Researcher: The target is a YopX protein domain-containing protein from Paenibacillaceae: MKREIKFRAWDSETKEMSYDFLSKNWLKVSIESPYVEIMQYTGVHDDTDEQAELYDGDIAEVEYEGQKHICKVQYCGSGYMFVADSLPDGYLWFSEFIEFDRKYCWAEGTKKLGNIYEHPHLLEVESK

The starting nanobody, numbered sequentially: QVQLQESGGGLVQAGGSLRLSCAASGRTFSIVITGWFRQAPGKEREFVAAIASRVSRTKYVDSVKGRFTISRDNSKNTVYLEMNSLKPEDTAVYYCGAIGPSTYGITEPDDVNYWGQGTQVTVSS

In silico complex, binder last:
């Protein structure tokens, strides 16, 4: 099965997220713009009935050791991670959450809440 | 640069028990899922069980559910397979396999990034 490759773009001037900027052949303009941030689809969706697609820069609720953690989805050179200060060493790899036989590409025990551009308040730590 | 070394194989009578160990060395922080596979003579290598390194998730092939238990001791970089109620059809070379963060899923042998050399398990009737 071919992995779906797609992107979204955030424009900090217009405050808009675009999921179709590549179909308009705007890739070069978007890459060269200091106001545009491009994020790749991870190829993985969350563990909800909506099957929300997880992108780089998303914010997700992740269950780990019986507790829920509000995490940022982030890529490093080795793969995608859920990142939160409350996690051991600050992160957990996506591949620990993916179905072991890979018949379904979802991250078990996760729920997409938003992303860092449209919903920045989701990462703010409550004072208690 | 991950090395996996299996141990604990041997000859056992039907109904008996064995515990296999898979000790990892090298860049062990890059191991995300570890699993056991087995290969009987003339057969393809098949998935037996897997465990994630830090998330509490395991998977077993149906034929071993209730008889085999996979576990880990991260302080020793070691994954175990406790095999109980062994049957002659469990006879095989058992291999430890592992994947890193850029690979998803482990149940297909072609997905495995690192292999051990294998340990023989023989179950006599």
């Amino acid at each position: 099965m071919k992995r779906e490759i797609k992107f979204r773009a955030w424009d900090s001037e217009t405050k808009e997220m675009s999921y179709d900027f590549l179909s308009k052949n705007w890739l070069k303009v978007s890459i060269e713009s200091p106001y545009v941030e491009i994020m790749q689809y991870t190829g993985v969706h969350d563990d909800t009935d909506e099957q929300a697609e997880l992108y780089d820069g998303d914010i997700a609720e992740v269950e780990y050791e019986g507790q829920k953690h509000i995490c940022k989805v982030q890529y490093c050179g080795s793969g995608y991670m859920f990142v939160a200060d409350s996690l051991p060493d600050g992160y957990l790899w996506f591949s620990e959450f993916i179905e072991f036989d890979r018949k379904y590409c979802w991250a078990e025990g996760t729920k997409k809440l938003g992303n860092i551009y449209e919903h920045p308040h989701l990462l703010e730590v409550e004072s208690k | 640069q991950v090395q996996l070394q299996e141990s604990g194989g041997g000859l056992v009578q039907a109904g008996g028990s064995l515990r296999l160990s898979c000790a990892a060395s090298g860049r062990t922080f890059s191991i995300v899922i570890t699993g056991w596979f087995r290969q009987a003579p003339g057969k393809e290598r098949e998935f037996v069980a897997a465990i994630a390194s830090r998330v509490s998730r395991t998977k077993y092939v149906d034929s071993v559910k209730g008889r085999f238990t996979i576990s880990r001791d991260n302080s020793k970089n070691t994954v175990y397979l406790e095999m109980n109620s062994l049957k002659p059809e469990d006879t095989a070379v058992y291999y430890c396999g592992a994947i890193g963060p850029s690979t998803y899923g482990i149940t297909e042998p072609d997905d495995v990034n690192y292999w051990g050399q294998g340990t023989q398990v023989t179950v006599s009737s």

Modeller: Every structure and binding outcome here is a computed prediction, not a measurement.

Researcher: Can R57A with G105R be regarded as beneficial for engaging the target?

Modeller: No, the pair is predicted to be highly detrimental. In the starting design, our reference, Arg57 in CDR2 hydrogen-bonds to the target's backbone at Glu96 and Ile98, rests against Phe97 and Phe100, and forms a salt bridge with Glu108. Alanine cannot reach that far, while arginine adds bulk and charge at CDR3's Gly105. No reliable complex emerges, and either swap could be responsible.

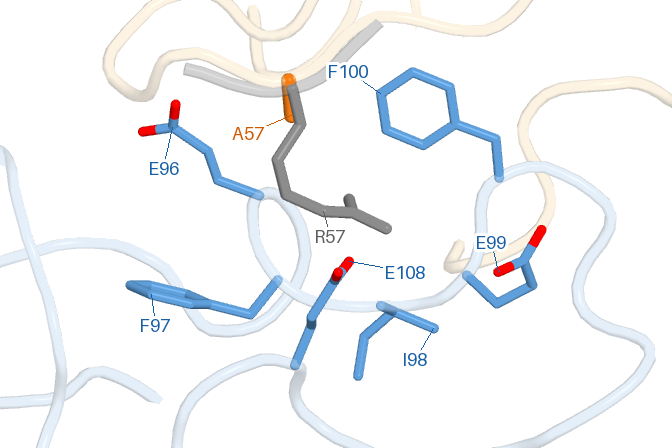
R57A overlaid on the reference pose near target Glu96, Phe100 and Glu108, with the old side chain gray, the new orange and target residues blue. Dashes in these pictures mark polar contacts in a single prediction; some don't hold up in repeat predictions, and the text doesn't count them.

Researcher: Would the R54K variant bind less well than the reference?

Modeller: No, it is predicted to bind better and becomes the reference. Lysine at this CDR2 position gives up arginine's hydrogen bonds to the target's Tyr64, Pro88 and Tyr91, but keeps the Asp89 salt bridge and Leu92 contact. The binder's Ser53 gains a hydrogen bond to target Glu96. The slimmer cation may fit this acidic patch more comfortably.

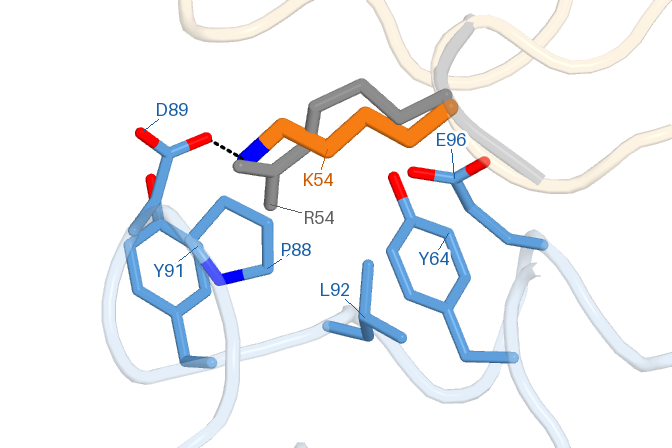
R54K beside target Asp89, Leu92 and Glu96.

Researcher: Does G105Y improve affinity?

Modeller: No, predicted affinity drops. Glycine only grazes the target, whereas tyrosine lies against its Phe100, Asp101 and Arg102. However, the binder's Thr107 loses its backbone pairing with Phe100, which may outweigh the added contact.

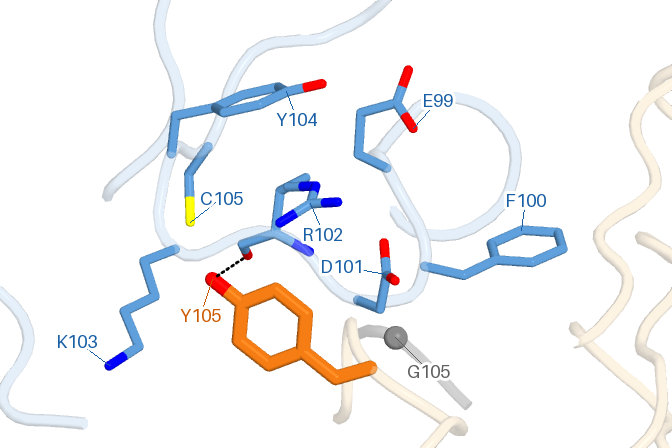
G105Y near target Phe100, Asp101 and Arg102.

Researcher: Would K54D, R57M and K59W together compromise the binder's hold?

Modeller: Yes, severely in the prediction, which finds no convincing pose. These CDR2 residues form salt bridges with the target's Asp89, Glu108 and Asp101, respectively. Removing their positive charges and placing aspartate near Asp89 plausibly spoils the electrostatic match, though no swap is isolated.

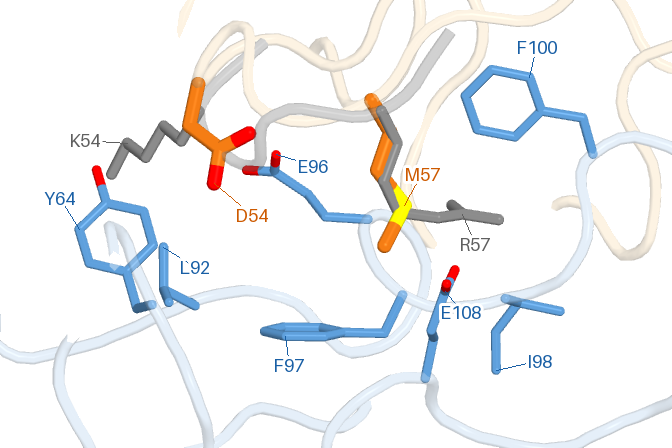
K54D and R57M overlaid on the reference pose near target Leu92, Glu96 and Glu108.

Researcher: Is K54R with N113D beneficial?

Modeller: No, it is predicted to be very detrimental. Arg54 recovers its earlier contacts, and the binder's Ser53 loses its side-chain bond to target Glu96. That undoes the earlier gain, but the contacts don't explain so large a fall: CDR3 position 113 has no lasting target contact with either residue.

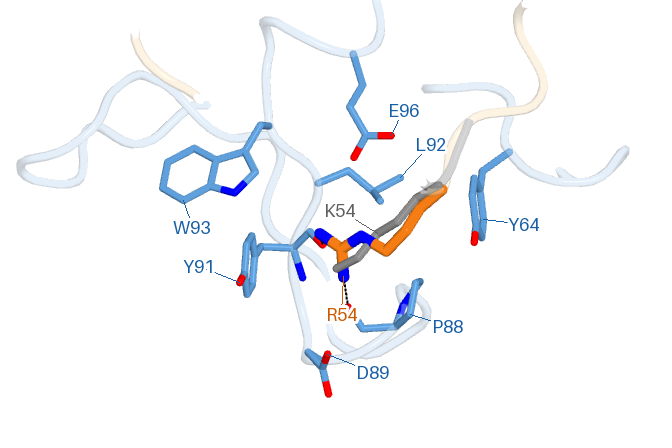
K54R among target Tyr64, Asp89, Tyr91 and Glu96.

Researcher: Would the S53A variant bind less well?

Modeller: No, about as well by prediction, so the reference stays. Alanine loses the hydroxyl's bond to target Glu96 but keeps the backbone one, while the binder's Pro101 and Thr103 gain backbone hydrogen bonds to target Ser95. The hydroxyl looks dispensable.

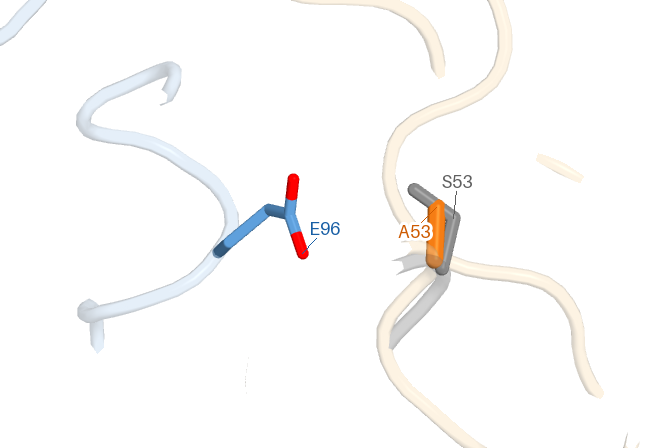
S53A next to target Glu96.

Researcher: Does V32I improve affinity?

Modeller: No, predicted affinity drops sharply. Val32 in CDR1 nestles against the target's Trp93, Ser95 and Glu96, and with isoleucine no dependable pose appears. That suggests too little room for even an extra methyl group.

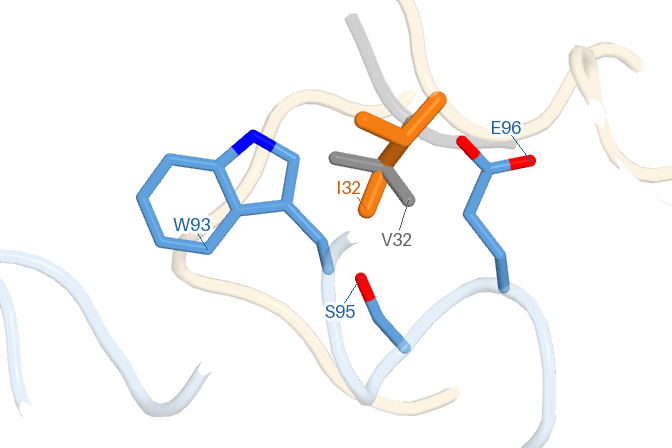
V32I by target Trp93, Ser95 and Glu96.

Researcher: Would G105Y with I106Y compromise the hold?

Modeller: Unlikely; the predicted hold tightens, and both swaps enter the reference. Tyr105 now touches the target's Met1, Phe100 and Cys105. Tyr106 keeps isoleucine's contact with Phe100 and trades backbone pairing there for hydrogen bonds to Glu99 and the Ile98 backbone. Since G105Y alone fares worse, the gain appears to need Tyr106, whose ring and hydroxyl suit this mixed aromatic and polar surface.

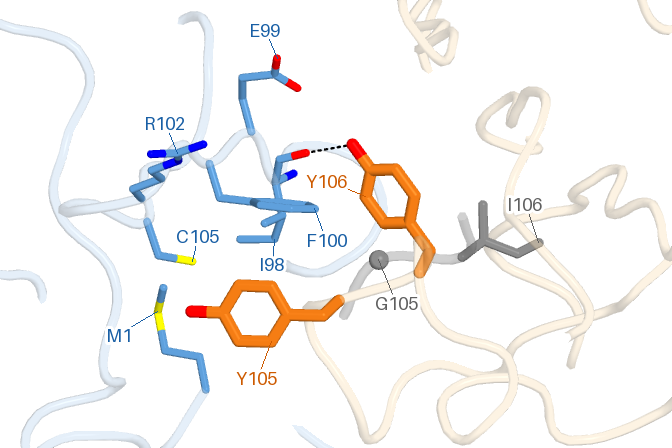
G105Y and I106Y with target Met1, Ile98, Glu99, Phe100 and Cys105.

Researcher: Can Y106T be considered beneficial?

Modeller: No, it is strongly detrimental in the prediction. Threonine only brushes target Phe100, and the hydrogen bonds to Ile98 and Glu99 disappear. It has a hydroxyl too, but apparently lacks the reach and packing surface that tyrosine's ring provides.

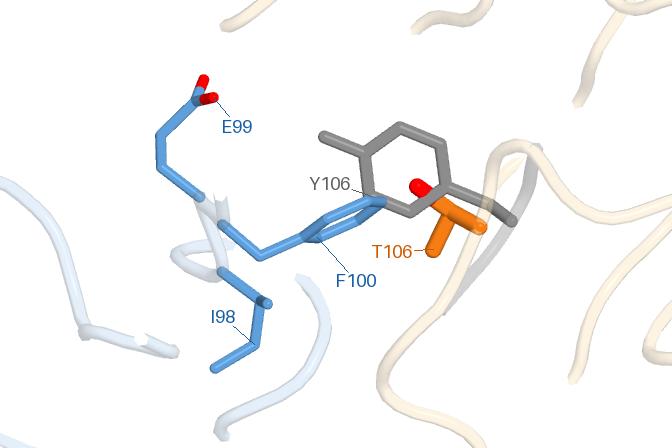
Y106T near target Ile98, Glu99 and Phe100.

Researcher: Would a variant with I33K, S56G and G100D bind less well?

Modeller: No, it is expected to bind better and becomes the reference. In CDR1, Ile33 hardly meets target Ser95, whereas lysine's amine hydrogen-bonds to the backbone of Ser95 and Ile98. Binder position 56 stays without steady contact, and 100 still just skims Ser95. The binder's Arg57 loses its Phe97 and Ile98 contacts. Lys33 offers a plausible explanation, but the swaps share the credit.

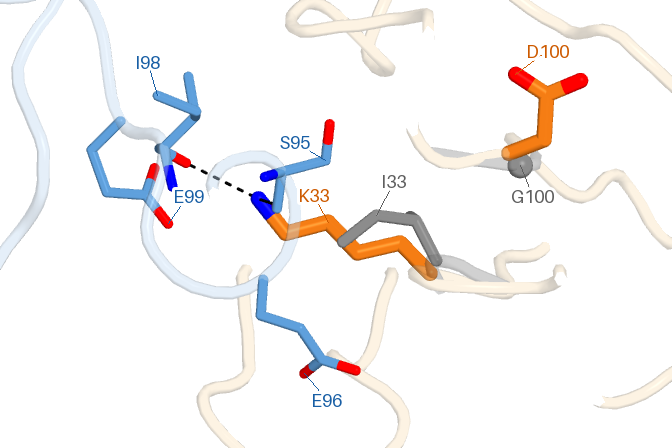
I33K and G100D near target Ser95 and Ile98.

Researcher: Do V55Y, S102Y and Y105F together improve affinity?

Modeller: No, predicted affinity plunges, with no trustworthy pose. Val55 in CDR2 sits against the target's Tyr64, Glu96 and Phe97, and Ser102 in CDR3 pairs backbones with Ser78. Tyrosine could crowd either site, while Phe105 lacks the reference's hydroxyl. Their effects cannot be separated.

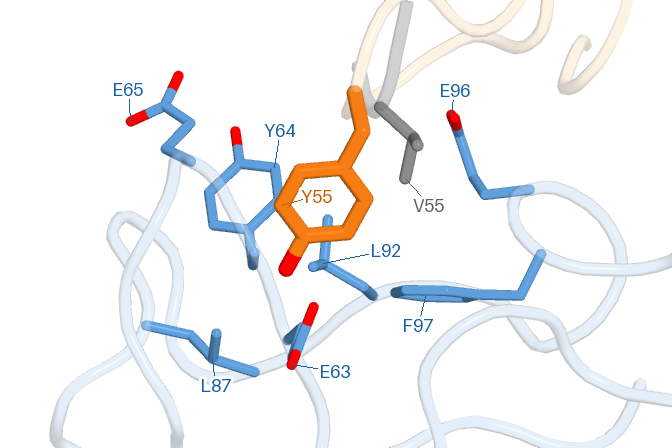
V55Y overlaid on the reference pose by target Tyr64, Glu96 and Phe97.

Researcher: Would V32T with Y104L compromise the hold?

Modeller: Yes, the modelled hold weakens greatly. Thr32 stays against target Trp93 and adds a hydrogen bond to Ser95. In CDR3, Tyr104 spans the target's Arg3, Val44, Ile98 and Cys105 and hydrogen-bonds to the Thr42 backbone; leucine reaches only Ser95 and Ile98. That shrinking footprint may be costly, though Thr32 could contribute.

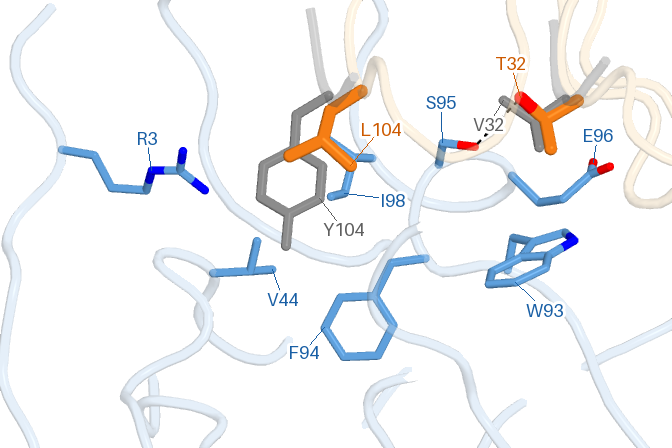
V32T and Y104L with target Arg3, Val44, Trp93, Ser95 and Ile98.

Researcher: Is S53A beneficial in the current reference?

Modeller: No, it is again predicted to be inconsequential, and Ser53 stays. Serine now bonds to target Glu96 only through its backbone, which alanine does equally well.

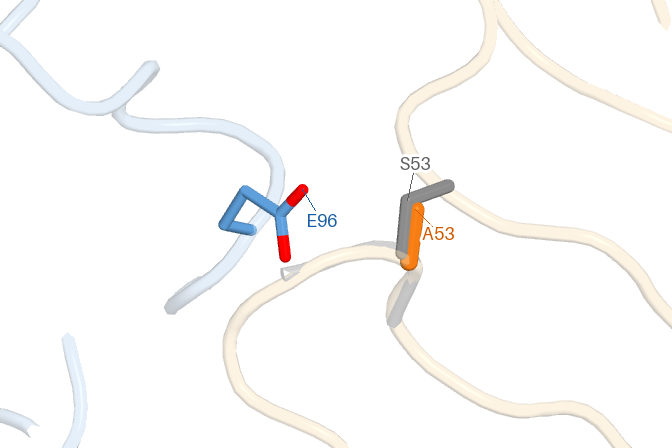
S53A beside target Glu96.

Researcher: Would the K33V and Y104V variant bind less well?

Modeller: Yes, far less well by prediction. Val33 touches target Ser95 but cannot make lysine's hydrogen bonds, and Val104 retains only Ile98 from tyrosine's broad patch. Both short side chains lose polar anchoring, so either could account for the decline.

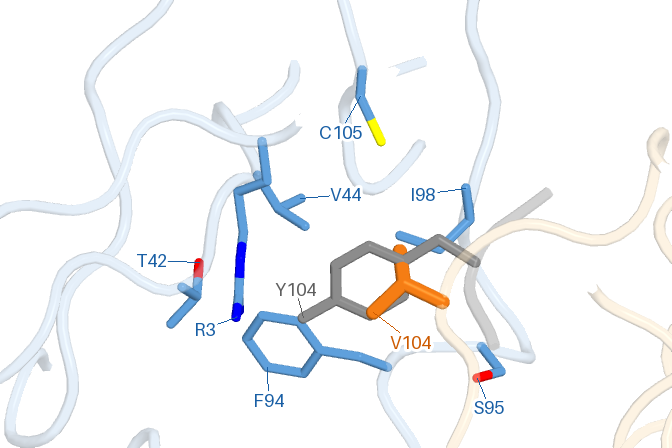
Y104V near target Arg3, Thr42, Val44, Ile98 and Cys105.

Researcher: Does R57I with Y106L improve affinity?

Modeller: No, computed affinity falls steeply. Ile57 lies against the target's Phe97 and Phe100, leaving arginine's acidic neighbours Glu99 and Glu108. Leu106 pairs backbones with Phe100 but loses tyrosine's ring contact and its bond to Glu99. Together, these hydrophobic replacements seem a poor match for the acidic surface.

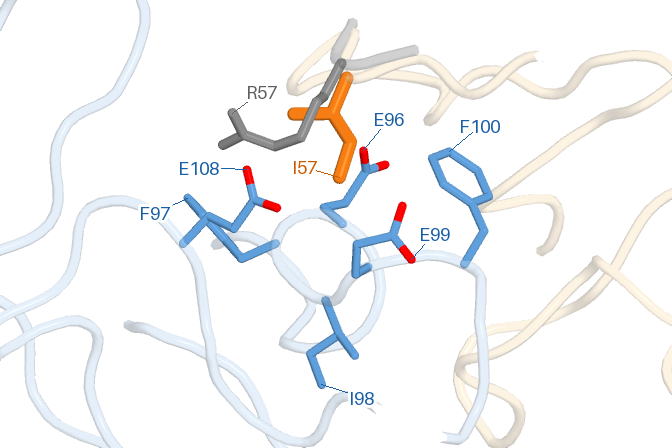
R57I near target Phe97, Glu99, Phe100 and Glu108.

Researcher: Would P101F with Y104K compromise the hold?

Modeller: Yes, the predicted loss is large, and no credible pose remains. Pro101 in CDR3 fits against the target's Ser78 and Trp93. Phenylalanine adds bulk and removes proline's backbone constraint, while lysine puts a charge where Tyr104 meets Val44 and Ile98. Either might unsettle the loop.

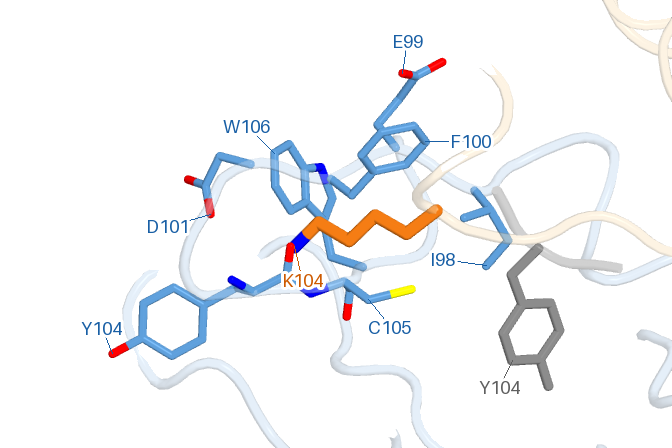
Y104K overlaid on the reference pose near target Ile98, Phe100 and Cys105.

Researcher: Is S53T with Y106Q beneficial?

Modeller: No, it is predicted to be highly detrimental, leaving the pose unresolved. Threonine adds a branch beside target Glu96. Glutamine can hydrogen-bond but has no ring to lay against Phe100. That fits the other losses on replacing Tyr106, although Thr53 may also matter.

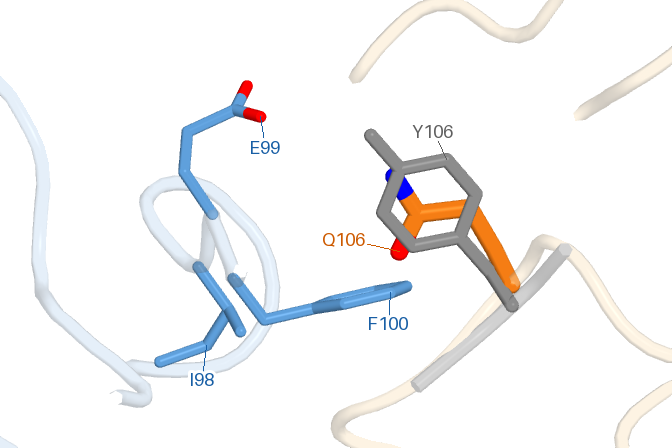
Y106Q near target Ile98, Glu99 and Phe100.

Researcher: Which design is best overall?

Modeller: The one carrying I33K, R54K, S56G, G100D, G105Y and I106Y, predicted to bind far better than the start: QVQLQESGGGLVQAGGSLRLSCAASGRTFSIVKTGWFRQAPGKEREFVAAIASKVGRTKYVDSVKGRFTISRDNSKNTVYLEMNSLKPEDTAVYYCGAIDPSTYYYTEPDDVNYWGQGTQVTVSS

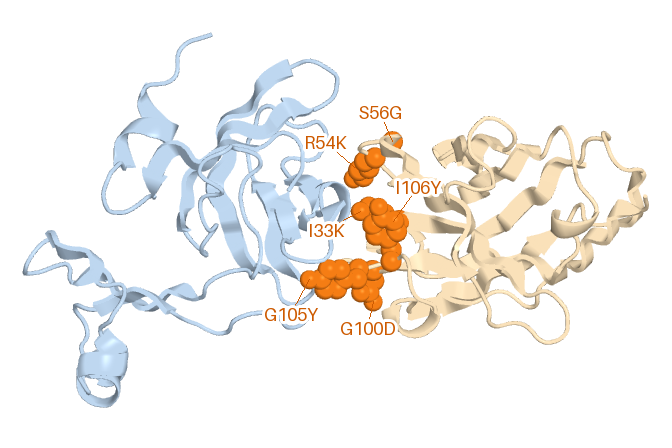
The final complex, with the target pale blue, the binder pale orange and the changed side chains as orange spheres.

Researcher: What does this target want from a binder?

Modeller: The predictions favor a close fit along the target's stretch from Leu92 to Phe100. On the binder, that means compact Val32 against Trp93, Val55 against Phe97, and serine or alanine at 53, whose backbone meets Glu96. They favor positive side chains nearby: Lys54 for Asp89, Arg57 beside Glu99 and Glu108, and probably Lys33 for the backbone at Ser95 and Ile98.

In CDR3 they favor Pro101 against the target's Trp93, followed closely by a run of tyrosines: 104 reaching Val44 and Thr42, 105 when accompanied by Tyr106, and 106 joining Glu99 and Phe100.

They argue against isoleucine at 32 and threonine at 106. More tentatively, because those swaps come in combinations, avoid stripping CDR2's positive charges, crowding positions 55, 101 and 102, or replacing Tyr104 with a non-aromatic residue.